Biochemist: The target is a deazaflavin-dependent oxidoreductase of the nitroreductase family, from Actinomycetes.

Its sequence is: MFGSPLVGVVNRLFVGLLGAPVLGRFARRGLTRIRYVGRRSGRTVETPVGYRRAGDEIVINVLAPDKKVWWRNFTGDGGPITLLDVDGGRAGYAVAHRDARGRVEVRVRLG

The starting antibody Fv, numbered sequentially along each chain, is: VH: QVQLVQSGAEVKKPGASVKVSCKASGYTETNHYAHWVRQAPGQGLEWMGRILIIFDIIKYAPRLQDRVTMTRDTSTSTVYMELSSLRSEDTAVYYCARMPWLTPAELYWGQGTTVTVSS VL: DVVMTQSPLSLPVTLGQPASISCKSSQSFVDGDGEADVNWFQQRPGQSPRRLIYETSKRDSGVPDRFSGSGSGTDFTLKISRVEAEDVGVYYCMQLIDFSWTFGQGTRLEIK

Structural biologist: All the structures and binding changes we discuss are computed predictions, not laboratory measurements.

Biochemist: Is the VH F55Y variant predicted to bind worse than the starting design?

Structural biologist: Yes, worse. VH F55, in CDR-H2, rests against target G92, Y93, R109, L110 and G111. Tyrosine adds only a hydroxyl, but the variant cannot be placed reliably, so its contacts offer no explanation. The start remains the running best.

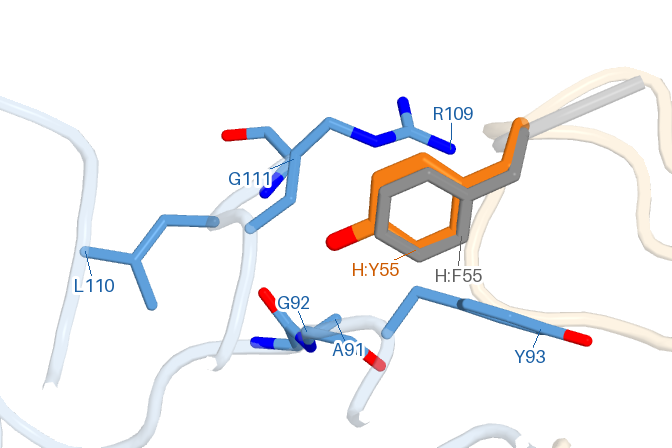
VH F55Y is overlaid on the earlier pose, with the old side chain gray, the new one orange, and target residues including G92, Y93 and G111 blue. Only one of the repeated predictions is pictured each time, with dashes for its possible hydrogen bonds; only those that persist from model to model count as bonds in the text.

Biochemist: True or false: VL F99Y is expected to favor binding.

Structural biologist: True, by a large margin, and it becomes the running best. In CDR-L3, phenylalanine touches target V37 and P80. Tyrosine keeps both, reaches target R39, and hydrogen-bonds to N73 and the V37 backbone. Anchoring the ring through a hydroxyl plausibly outweighs the hydrogen bonds that VL D31 and D33 lose.

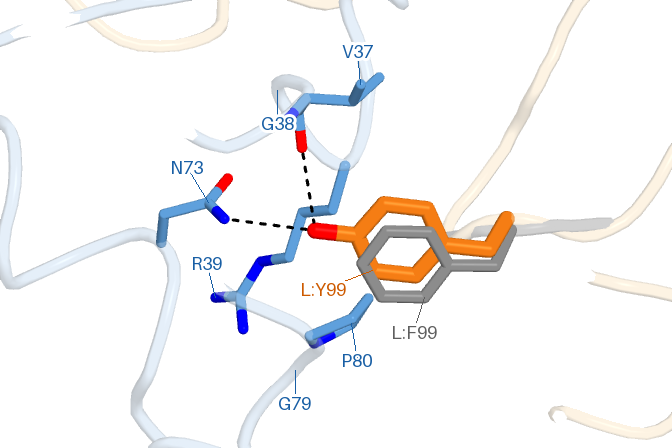
VL F99Y is shown near target V37, R39, N73 and P80, with the old binder overlaid on the new pose.

Biochemist: Is VH F55Y/VL E55G likely to gain or lose affinity?

Structural biologist: It is predicted to lose a great deal, so neither replacement stays. VL E55, in CDR-L2, forms a salt bridge with target R43, which glycine cannot do. That may compound the cost of altering VH F55 beside target Y93, though there is no dependable pose to confirm it.

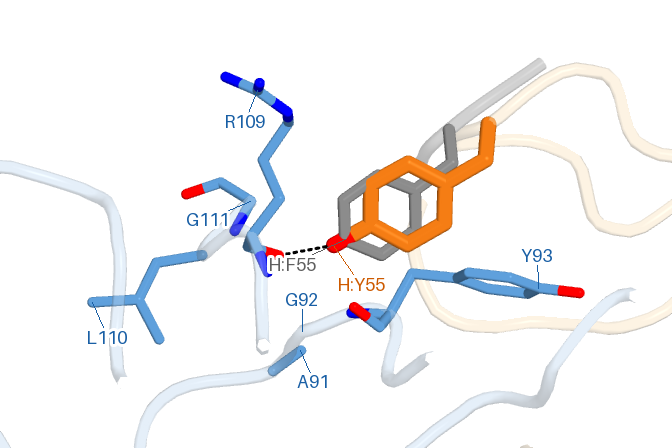
VH F55Y is shown with target G92, Y93, L110 and G111.

Biochemist: I'm curious whether VL D37S leaves the target bound more firmly.

Structural biologist: Yes, more firmly in the prediction, and it is carried forward. This CDR-L1 aspartate forms a salt bridge with target R43. Serine instead lies against R43 and hydrogen-bonds to the target S41 backbone, while VL E35 and E55 gain hydrogen bonds to target R43 and T44, respectively. The smaller residue may let the loops fit together better.

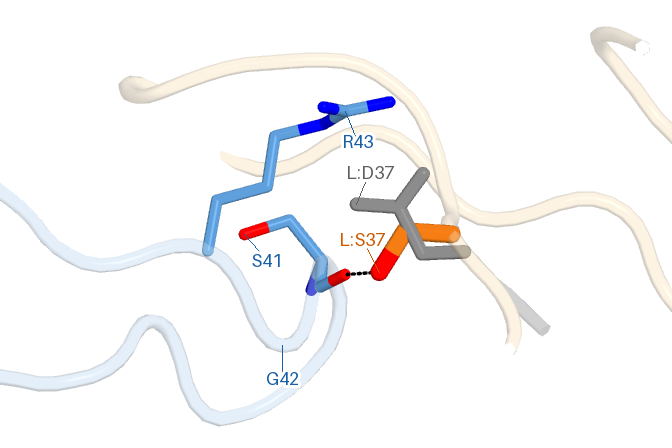
VL D37S is shown beside target S41, G42 and R43.

Biochemist: Is VH F55Y/VL D31N worse at binding than the running best?

Structural biologist: Yes, it is computed to be worse and is set aside. VH Y55 hydrogen-bonds to the backbone of target Y93, R109 and G111, but loses phenylalanine's packing against R109 and L110. VL N31 only grazes target R40, where aspartate sat snugly, and VL Y99 loses target V37. The new bonds apparently fail to compensate, although the two replacements' shares are unclear.

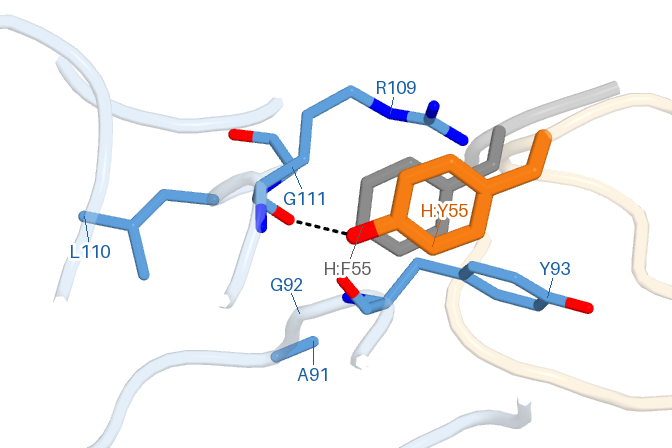
VH F55Y is shown with target Y93, R109, L110 and G111.

Biochemist: True or false: VH Y33N/L102D would favor binding in the model.

Structural biologist: True, and both enter the running best. In CDR-H3, VH L102 touches target T82 and bonds to R35 through its own backbone. Aspartate makes a salt bridge with that arginine and a hydrogen bond to the threonine. In CDR-H1, VH N33 gives up tyrosine's contact with target P80. Charge pairing is a plausible source of the gain, but neither replacement is tested alone.

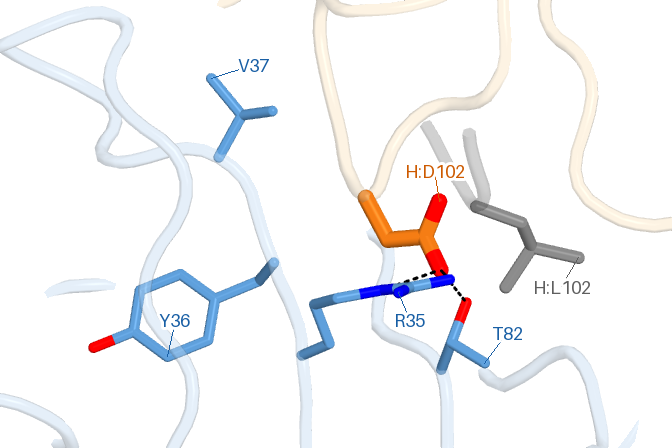
VH L102D is shown near target R35 and T82, with the old binder overlaid on the new pose.

Biochemist: Assess whether VH F55L/VL D33N/VL Y99L is likely to gain or lose affinity.

Structural biologist: A large loss is expected, so the running best stands. VH L55 keeps only target Y93 from phenylalanine's patch. VL L99 keeps only target P80, losing the hydrogen bond to N73. VL N33 bonds to target Y36, where aspartate made only glancing contacts nearby, but removing two aromatic rings probably costs more.

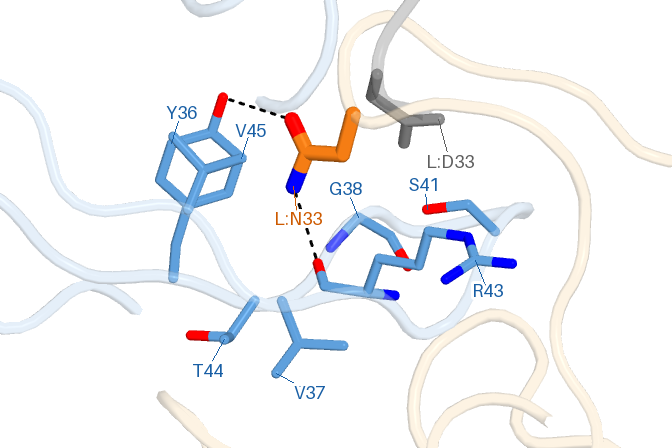
VL D33N is shown with target Y36, G38 and V45.

Biochemist: I'd appreciate your insight on whether VH N33Y/W101F/P104T holds the target more firmly.

Structural biologist: Yes, more firmly as modelled, and all three are kept. VH Y33 returns to target P80. VH F101 retains tryptophan's packing with target P80, I81 and A91, without its hydrogen bond. VH T104 settles against target V37 and bonds to T44 through both side chain and backbone, whereas proline, lacking a hydroxyl and an amide hydrogen, merely brushed them. The credit belongs to the set.

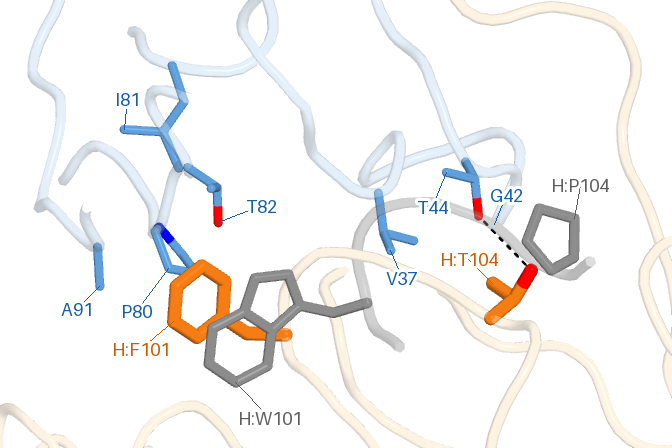
VH W101F/P104T is shown with target V37, T44, P80, I81 and A91.

Biochemist: Is VH F55T a worse binder than the running best?

Structural biologist: Yes, far worse by prediction, so phenylalanine stays. Its ring covers target G92, Y93 and G111, while threonine scarcely reaches Y93 and R109. VH F101 also loses target I81 and A91. Glycines leave backbone exposed, which probably suits a broad, flat ring better than a short, branched side chain.

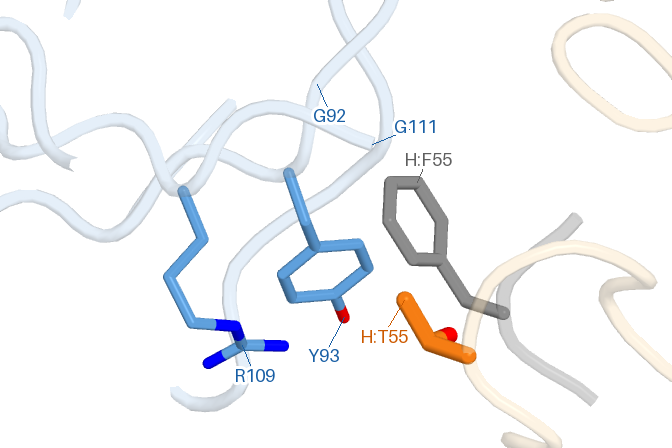
VH F55T is shown beside target G92, Y93, R109 and G111.

Biochemist: True or false: relative to the running best, VL Y99W would favor binding.

Structural biologist: False; predicted binding is about the same, and tyrosine is retained. Tryptophan preserves the packing with target V37, R39 and P80 and the bond to the V37 backbone, trading the N73 bond for contact with G79. That suggests either aromatic hydrogen-bond donor can serve here.

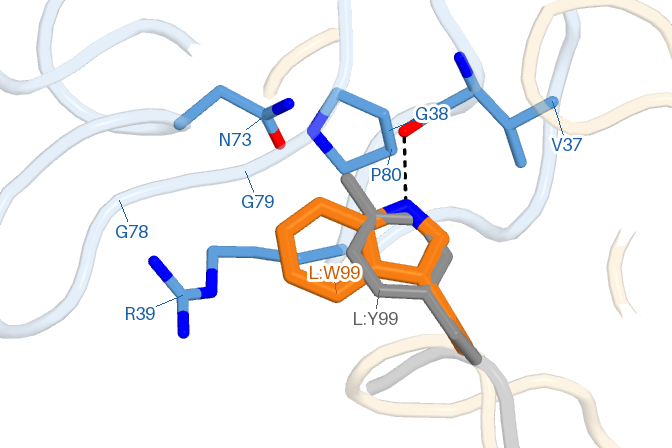
VL Y99W is shown with target V37, N73, G79 and P80.

Biochemist: Would you expect VL F29Q/S37Q/Y99E to gain or lose affinity?

Structural biologist: It is expected to lose affinity, and none is kept. VL Q29 has little of phenylalanine's contact with target R40. VL Q37 keeps the backbone pairing with target S41 but lacks serine's additional bond. VL E99 just skims target P80, abandoning tyrosine's other partners. Any of these losses could contribute.

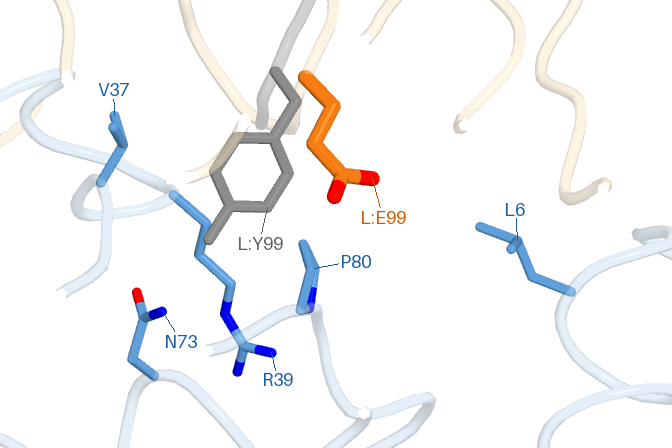
VL Y99E is shown with target V37, R39, N73 and P80.

Biochemist: I wonder whether VL E55Y leaves the target more firmly bound.

Structural biologist: No, much less firmly in the model, so glutamate stays. Tyrosine still lies against target R43 and bonds to the T44 backbone, but loses the salt bridge to R43 and the bond to the T44 side chain. VH D102 also loses target T82. Together with the glycine variant, this suggests the negative charge matters.

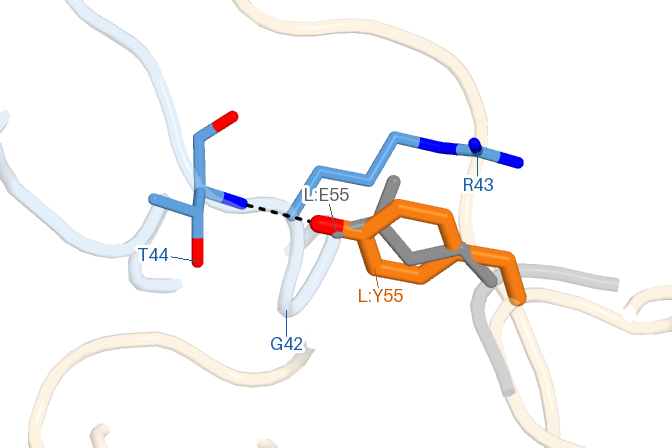
VL E55Y is shown beside target G42, R43 and T44.

Biochemist: Does VH F101W/VL D33Y bind worse than the running best?

Structural biologist: Yes, it is predicted to be worse, and both are dropped. VH W101 gains a hydrogen bond to target T82 but loses contact with I81. VL Y33 touches target V69 in place of aspartate's contacts with G38 and S41. The salt bridge from VL E55 to target R43 also disappears. A disturbed light-chain fit may be responsible, but neither replacement is isolated.

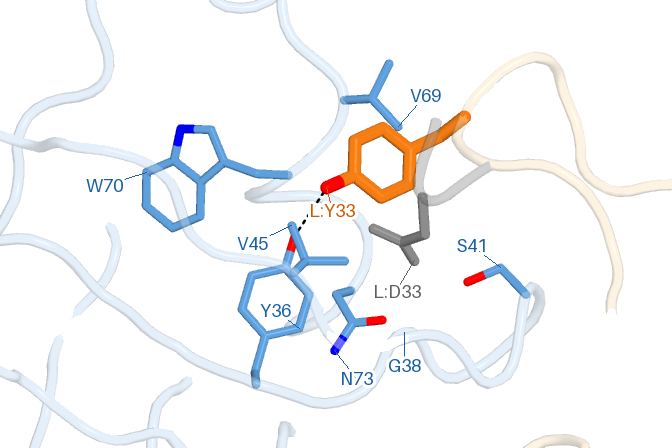
VL D33Y is shown with target G38, S41 and V69.

Biochemist: True or false: VL D31E/L96D would favor binding.

Structural biologist: False; it is computed to disfavor binding, and the running best is unchanged. VL E31 loosens aspartate's contact with target R40. VL position 96, in CDR-L3, hardly meets the target with either side chain. These local changes explain little, though VL E55 again loses its salt bridge to target R43.

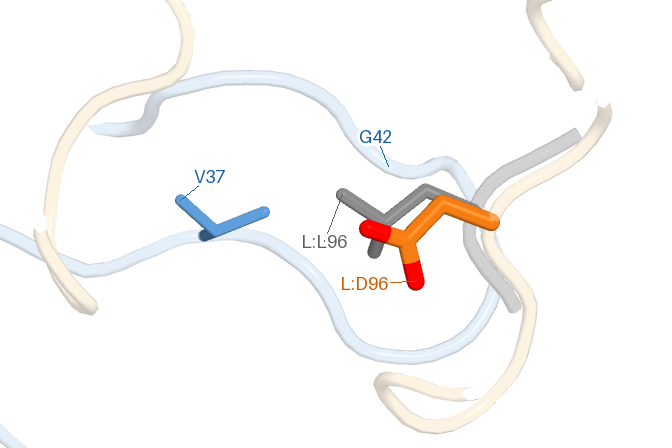
VL L96D is shown near target V37 and G42.

Biochemist: Which design ranks best overall?

Structural biologist: The one carrying VH W101F/L102D/P104T and VL D37S/F99Y, with VH Y33 as it began. Its predicted binding is far better than the start's, and its interface is modelled with confidence.

Its sequence is: VH: QVQLVQSGAEVKKPGASVKVSCKASGYTETNHYAHWVRQAPGQGLEWMGRILIIFDIIKYAPRLQDRVTMTRDTSTSTVYMELSSLRSEDTAVYYCARMPFDTTAELYWGQGTTVTVSS VL: DVVMTQSPLSLPVTLGQPASISCKSSQSFVDGDGEASVNWFQQRPGQSPRRLIYETSKRDSGVPDRFSGSGSGTDFTLKISRVEAEDVGVYYCMQLIDYSWTFGQGTRLEIK

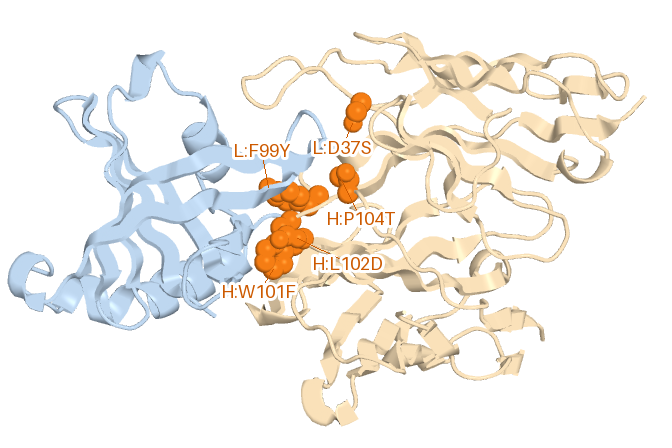
The whole final complex is shown with the target pale blue, the binder pale orange, and side chains that differ from the start as orange spheres.

Biochemist: What does this target want from a binder?

Structural biologist: The predictions favor two aromatic anchors: phenylalanine at VH 55, over target G92, Y93 and G111, and a ring that donates a hydrogen bond, tyrosine or tryptophan, at VL 99 beside target V37 and P80. Along target R39 to T44, they favor backbone pairing, a small serine at VL 37, and glutamate at VL 55 facing target R43, while VL D98 pairs with target R39.

In CDR-H3, they favor VH F101 against target P80, VH D102 opposite target R35, and VH T104 bonded to target T44, though that support comes only from combined replacements.

They argue against shrinking or hydroxylating VH F55, removing the ring at VL 99, or neutralizing VL E55. Nor do the target's arginines make every acid welcome: serine outranks aspartate at VL 37, and the variants containing VL D96 or E99 both fall behind. Negative charge seems to help only where it fits the local geometry.